The surface this binder covers on the major tail protein takes in a short helix, the beginning of a strand and the neighbouring loops. It offers aromatic side chains, leucines and prolines, with charged groups alongside.

Target sequence: MAASTRIKAQNIIFKIGATDYACDANMVELTLGDAPGDVMTFCEVRVGGEWALQLDGITSGEDTSLYRVLWDNFGTEVAFTIAPNGNATPSADAPHYKGVAIFNELPPLSLNSNETALFSVTLRVKNTPHDPATGKYFGVEIDETA

The starting design, a 94-residue helical minibinder: SNSMFVLMYFLAEALKDESGSAAEALRKMEINAEKLKELLKQNPDDKELRRDVESFEKLARNLQRIEEEAEEEGDYSRLEELIENLRKFVRKAQ

Folding the sequences together gives this model.
Amino acid sequence: MAASTRIKAQNIIFKIGATDYACDANMVELTLGDAPGDVMTFCEVRVGGEWALQLDGITSGEDTSLYRVLWDNFGTEVAFTIAPNGNATPSADAPHYKGVAIFNELPPLSLNSNETALFSVTLRVKNTPHDPATGKYFGVEIDETA
Amino acid sequence: SNSMFVLMYFLAEALKDESGSAAEALRKMEINAEKLKELLKQNPDDKELRRDVESFEKLARNLQRIEEEAEEEGDYSRLEELIENLRKFVRKAQ
Repeated sequence: MAASTRIKAQNIIFKIGATDYACDANMVELTLGDAPGDVMTFCEVRVGGEWALQLDGITSGEDTSLYRVLWDNFGTEVAFTIAPNGNATPSADAPHYKGVAIFNELPPLSLNSNETALFSVTLRVKNTPHDPATGKYFGVEIDETA
Repeated sequence: SNSMFVLMYFLAEALKDESGSAAEALRKMEINAEKLKELLKQNPDDKELRRDVESFEKLARNLQRIEEEAEEEGDYSRLEELIENLRKFVRKAQ
């Protein structure tokens, strides 16, 4: 069974641009890290954070694959949407998470000849200050509205 | 399925000399993009080759745009980062 079929059975939506790649991914994770900095004291206040988008999936050269789209967009910035509950329309109980991924990394290739080729890559999310008017938190929008 | 072999080969070839600057690496990628276009003319019905050439050209164009921005801003750090990430990728793939 291909990993993309298993991801679909887990009922997740994962879009890059307008295209859903959930069937090519077996893990999609959005995490918030600390703002970049060398030293932090009790007198310093951190005023930002940096999101990361972590992706695991099937290495495939197919024209429409997730792996291929990561290659085609290297050096660019592309909008993404994650619906962890697989709902087509966001709601307060099942929000969508939206942002802009920065494609500064190519996903690695496994050269082990006897295994299904898998990749893992971490993409930075374009960082913007918290904006209550737009609902963005360091560049990630939590969309709760139908 | 498309193995991306031609893409990988020509990328590795352009980046094998790690002593050069990021701009020099990009020039070598541009030369290899022209070689790939010529190879495609000789094999016009090869769909896998066409897709690899398209990917290589997109990669080069994306880096050229980054280089243009670097010239305008006087800051080449992003171009250097992207080229180094490609070099790391090539090293790991070998």

All structures and outcomes here are computed, and only experiments could confirm them. Each round alters the best design so far; changed residues are always the binder's, and the partners they touch are the target's.

Q: Asn2 hydrogen-bonds to Gly61, Asp52 and Arg78 form salt bridges with Arg68 and Glu77 respectively, and Leu82 rests against Phe74. What does N2L+D52E+R78Y+L82V do?

A: The modelled interface deteriorates sharply, leaving no reliable binding position. Tyrosine cannot keep arginine's salt bridge and valine has less reach than leucine, so either may contribute.

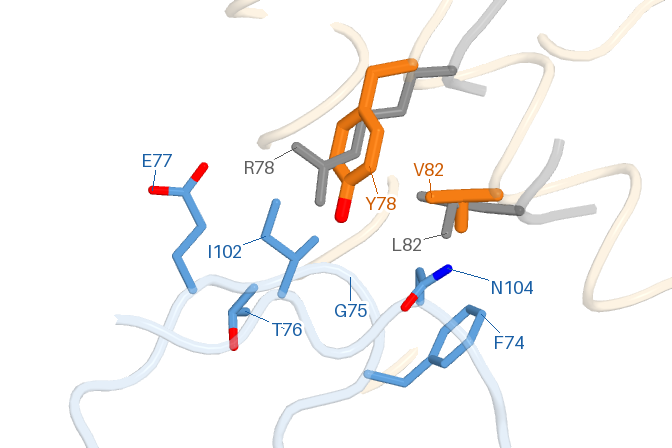
R78Y and L82V near target Phe74, Glu77 and Asn104, with old side chains gray, new ones orange and target residues blue. Throughout, dashed lines are the polar contacts of just the one model drawn; the text counts only contacts that most of the models share.

Q: Leu59 and Leu82 lie against Phe74, Leu63 grazes it, and Lys92 has no lasting partner. How does L59Y+L63S+L82M+K92N fare?

A: There is a large deterioration, and the binder cannot be placed with confidence. Adding hydroxyl groups around Phe74 may spoil its oily surroundings.

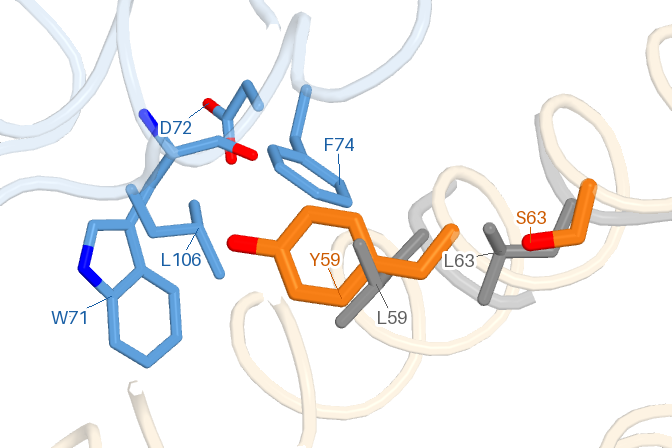
L59Y and L63S beside target Trp71 and Phe74.

Q: Met4 and Met8 both touch Trp71, while Arg78 and Asn85 hydrogen-bond to Asn104. What follows from M4K+M8V+R78N+N85L?

A: Again the modelled interface deteriorates severely, with no dependable pose. Possible costs include a charge in a hydrophobic patch and a leucine side chain that cannot hydrogen-bond.

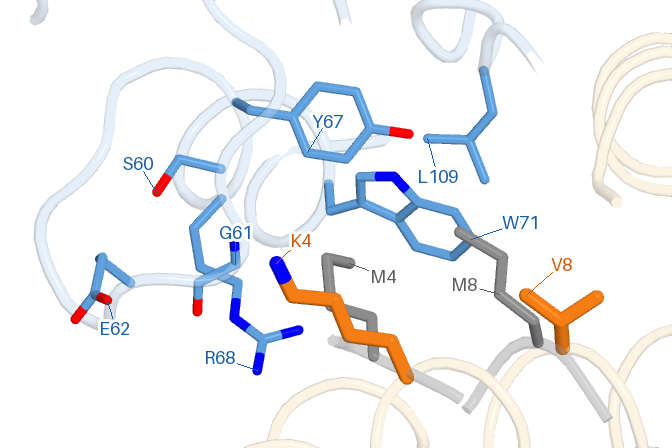
M4K and M8V, overlaid on the earlier pose, near target Tyr67, Trp71 and Leu109.

Q: And M4Y+R51N+N62D+L82F? Met4 touches Tyr67 and Trp71, Arg51 pairs with Asp63 and Asp72, Asn62 hydrogen-bonds to the backbone of Asp72 and Phe74, and Leu82 meets Phe74.

A: The deterioration is large, and the predicted placement uncertain. Aspartate lacks asparagine's hydrogen-bond donor, and the new rings may crowd the surface.

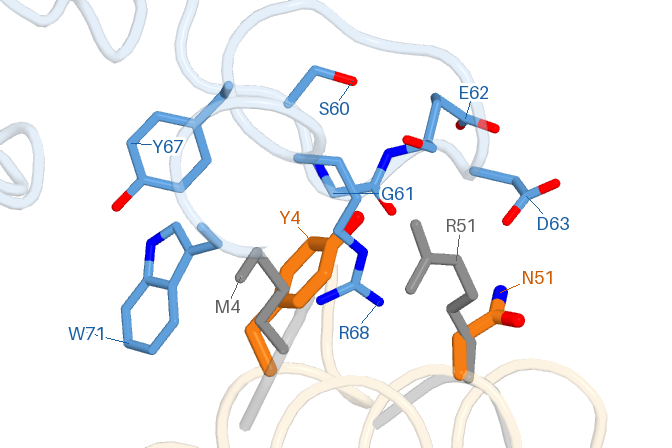
M4Y and R51N, overlaid on the earlier pose, near target Asp63, Arg68 and Trp71.

Q: Ser55 hydrogen-bonds to Asp72, Arg78 to Gly75 and Asn104; Glu81 brushes Asn104, and Phe89 spans Trp71 and Leu106 through Leu109. What about S55R+R78I+E81S+F89L?

A: The modelled interface deteriorates greatly. No trustworthy arrangement emerges, so lost hydrogen bonds are only one possible cause.

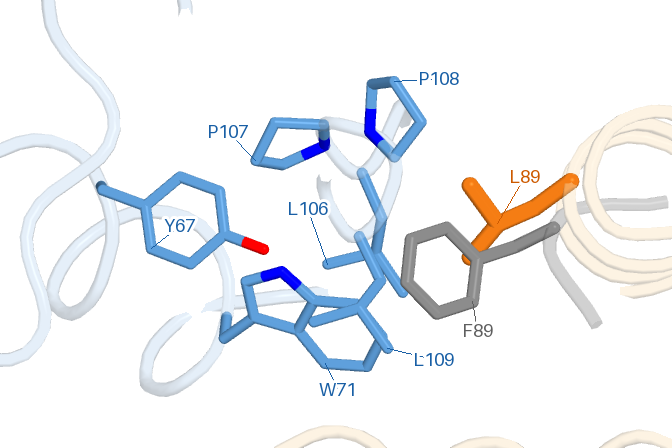
F89L among target Trp71, Leu106 and Pro108.

Q: Arg51 pairs with Asp63 and Asp72 but also sits near the positive Arg68, and Phe89 lies between Trp71 and the loop around Pro108. What happens with R51Q+F89M?

A: The modelled interface improves, and both changes carry forward. Gln51 makes a backbone hydrogen bond with Arg68, while Met89 keeps Trp71, Leu106 and Pro108. Binder Lys58 gains a salt bridge to Asp72, and binder Leu63 settles against Phe74. Relief of charge repulsion is plausible, though neither change is tested alone.

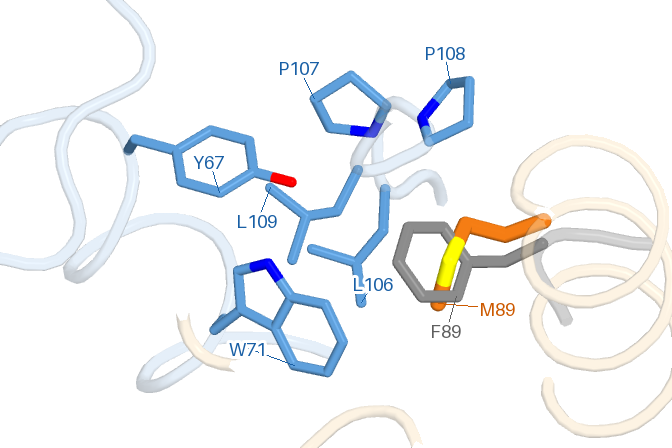
F89M with target Trp71, Leu106 and Pro108.

Q: Asn2 holds Gly61 backbone to backbone, and Asp52 pairs with Arg68. Where does N2Y+D52F lead?

A: To a steep deterioration in the model. Tyr2 finds no stable partner, Phe52 touches Gly61, and binder Met4 slips off Gly61, Arg68 and Trp71. The lost polar links may have helped position the binder's first helix.

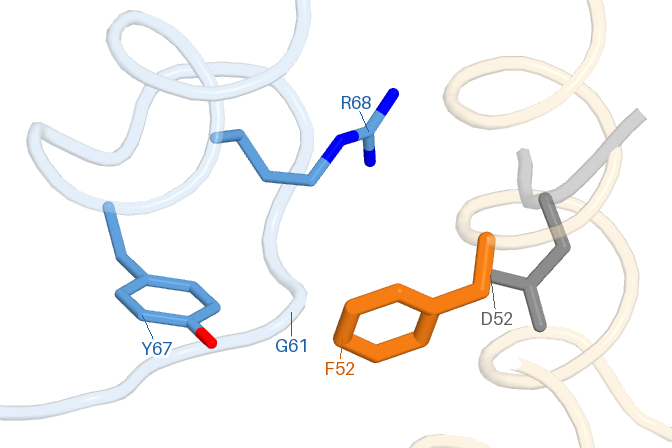
D52F near target Gly61, Tyr67 and Arg68.

Q: Ile66 skims Gly75, and Leu82 covers Phe74, Gly75 and Asn104. What is the effect of I66E+L82M?

A: The modelled interface deteriorates sharply. Glu66 engages nothing steadily, Met82 and binder Arg78 both lose Asn104, and binder Leu63 leaves Phe74. This patch seems to need a precise fit.

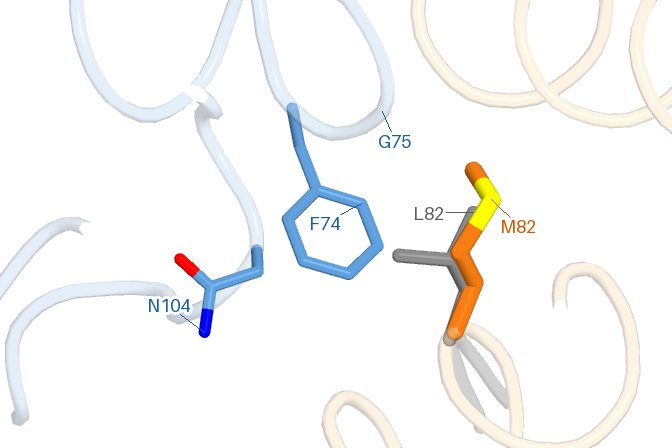
L82M beside target Phe74, Gly75 and Asn104.

Q: Leu11 touches Trp71, and Leu86 touches Phe74. How does L11I+L86V compare?

A: The modelled interface deteriorates. Both residues keep their partners, but binder Met8 loses Trp71 and binder Asn85 loses a hydrogen bond to Glu105. Isoleucine and valine branch close to the backbone, which may suit these helices less well.

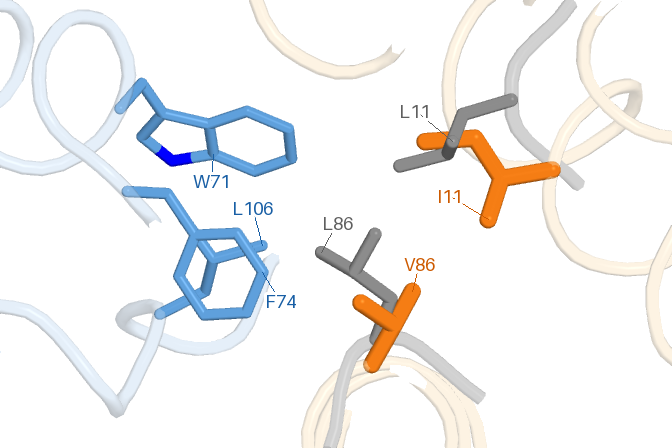
L86V and L11I with target Trp71, Phe74 and Leu106.

Q: Met4, Leu7 and Leu59 all touch Trp71, while Ala93 only just reaches Pro108, Leu109 and Leu111. What comes of M4P+L7M+L59M+A93S?

A: The modelled interface improves, making this the best design so far. Pro4 sits against Thr59, Tyr67 and Leu109, Met7 spans Tyr67 and Trp71, and Met59 keeps Trp71 and Phe74. Ser93 hydrogen-bonds to the backbone of Leu109 and, through its own backbone, to Leu111. Proline is often tolerated at a helix's start, and serine may secure the target's loop, but the credit belongs to the set.

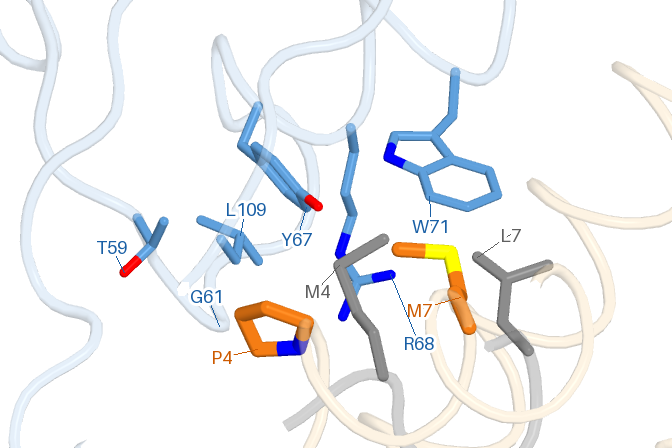
M4P and L7M near target Thr59, Tyr67, Trp71 and Leu109.

Q: Met59 and Leu82 flank Phe74, while Asn62 and Ser93 hydrogen-bond to the target's backbone. What does M59F+N62L+L82V+S93H bring?

A: A severe deterioration, with no credible modelled pose. Leucine cannot reproduce Asn62's side-chain hydrogen bonds, and histidine may be too bulky for serine's place.

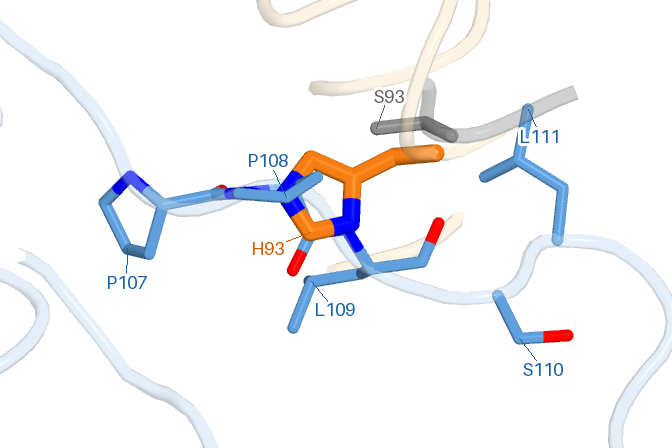
S93H, overlaid on the earlier pose, beside target Pro108, Leu109 and Leu111.

Q: Phe5 leans on Leu111, and Met59, Asn62 and Leu82 gather around Phe74. What about F5Q+M59F+N62D+L82Y?

A: The modelled interface deteriorates heavily, and the binder's position is unresolved. Crowding near Phe74 could contribute, as could a new negative charge near target Asp72.

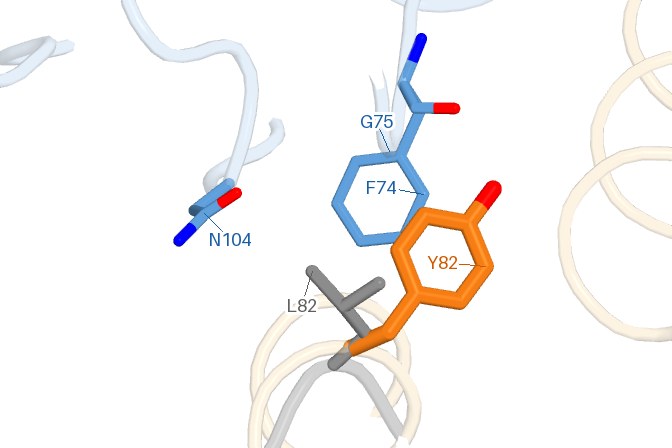
L82Y, overlaid on the earlier pose, near target Phe74, Gly75 and Asn104.

Q: Leu63 touches Phe74, and Arg78 hydrogen-bonds to Gly75 and Asn104. How does L63F+R78A turn out?

A: It makes the modelled interface deteriorate. Phe63 still meets Phe74, but Ala78 is out of contact and binder Gln51 loses Arg68. Binder Arg65 and Glu81 pick up hydrogen bonds to Gly75 and Asn104 respectively, apparently without making up the loss.

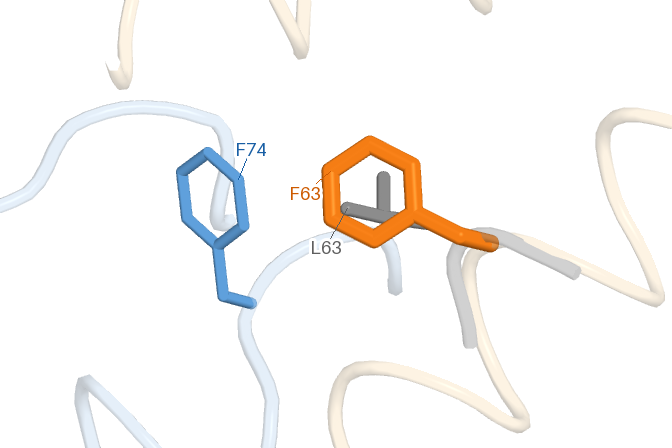
L63F next to target Phe74.

Q: Met8 lies against Leu109 and Leu111, and Glu81 grazes Asn104. What happens with M8I+E81I?

A: The modelled interface holds about level, and the changes are not kept. Ile8 touches Trp71 and Leu109, while Ile81 has no regular partner. One hydrophobic contact probably substitutes for another.

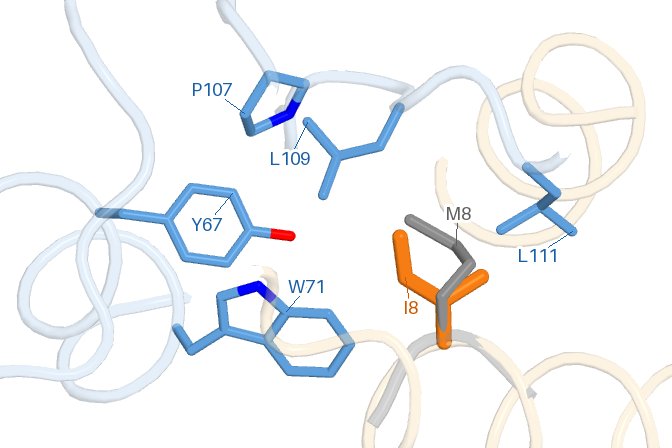
M8I among target Trp71, Leu109 and Leu111.

Q: Phe5 and Met8 cover Leu111, Phe56 brushes Trp71, and Arg78 holds Gly75 and Asn104. What follows from F5H+M8Q+F56M+R78M?

A: Here the modelled interface deteriorates. His5 and Met56 make no lasting contact, Gln8 keeps only Leu109, and Met78 merely skims Ile102 and Arg124. Thinner hydrophobic cover and the loss of arginine's hydrogen bonds are both likely costs.

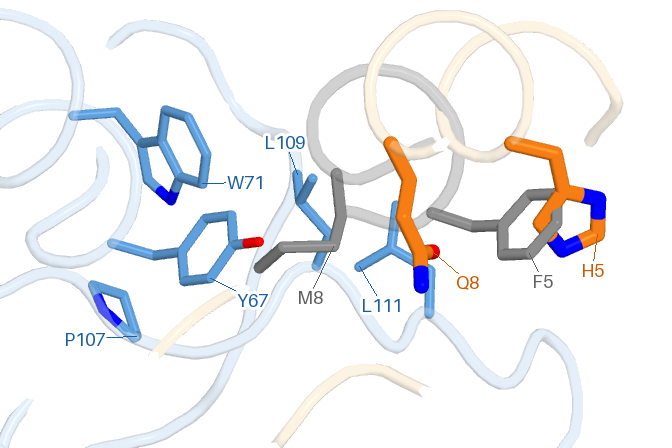
M8Q and F5H near target Leu109 and Leu111.

Q: Met29 has no steady contact with the target, and Lys92 rests on Pro108. What does M29I+K92E do?

A: The modelled interface is essentially unchanged, so the best design so far stands. Ile29 stays unengaged and Glu92 still meets Pro108, suggesting that this contact depends little on charge.

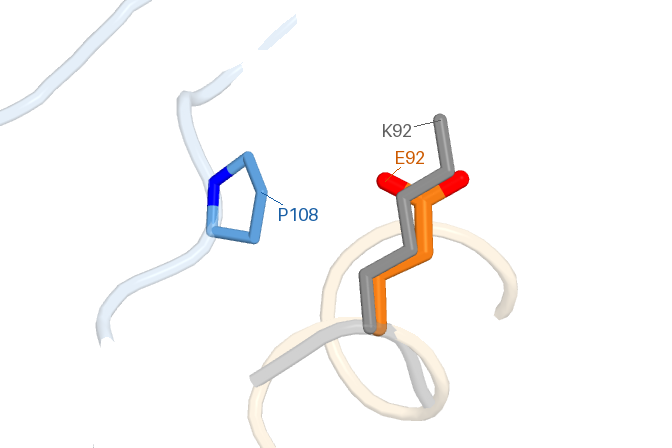
K92E beside target Pro108.

Q: Asp52 pairs with Arg68, Met59 spans Trp71 and Phe74, and Gln94 has no fixed partner. How does D52E+M59A+R78Q+Q94M fare?

A: The modelled interface deteriorates. Glu52 and Gln78 lose their partners, Ala59 hardly reaches the two rings, and Met94 only grazes Leu111. Glutamate keeps the charge yet loses the salt bridge, so geometry may matter there too.

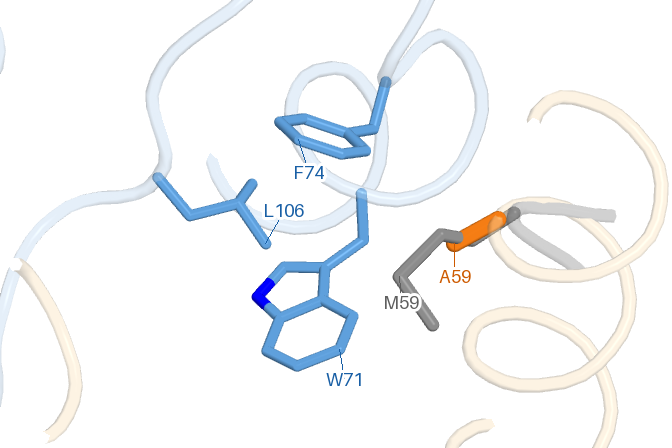
M59A with target Trp71, Phe74 and Leu106.

The best design overall carries R51Q+F89M and M4P+L7M+L59M+A93S. Its interface is confidently predicted and greatly improved over the start.

Final sequence: SNSPFVMMYFLAEALKDESGSAAEALRKMEINAEKLKELLKQNPDDKELRQDVESFEKMARNLQRIEEEAEEEGDYSRLEELIENLRKMVRKSQ

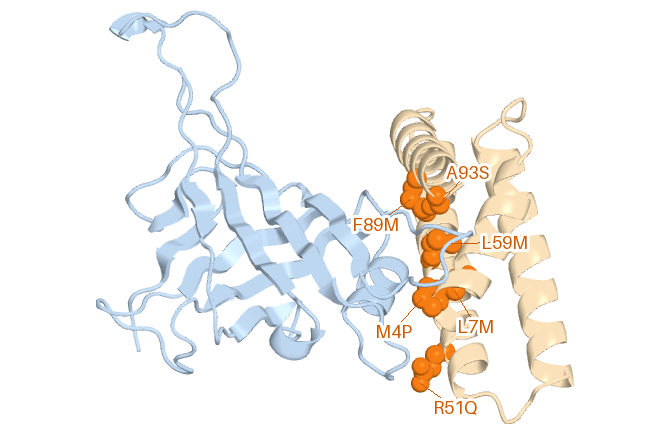
The whole final complex, with the target pale blue, the binder pale orange and side chains that differ from the start as orange spheres.

The predictions favor hydrophobic cover for the target's Tyr67, Trp71 and Phe74, supplied by binder Pro4, Met7, Leu11, Met59, Leu63, Leu82 and Leu86. Along the target's loop from Leu106 to Leu111, they favor nonpolar side chains at binder positions 5, 8 and 89, with a small hydrogen-bonding serine at 93. Around these patches, the preferred polar links join binder Gln51 and Asp52 to Arg68, Ser55 to Asp72, Asn62 to the backbone of Asp72 and Phe74, and Arg78 to Gly75 and Asn104.

They disfavor replacing binder Asp52, Asn62, Arg78 or Leu82, putting an aromatic ring or alanine at 59, and making positions 5 and 8 polar. Every round with such a change deteriorates in the model, although each includes other changes, so the blame cannot be fixed on any single position.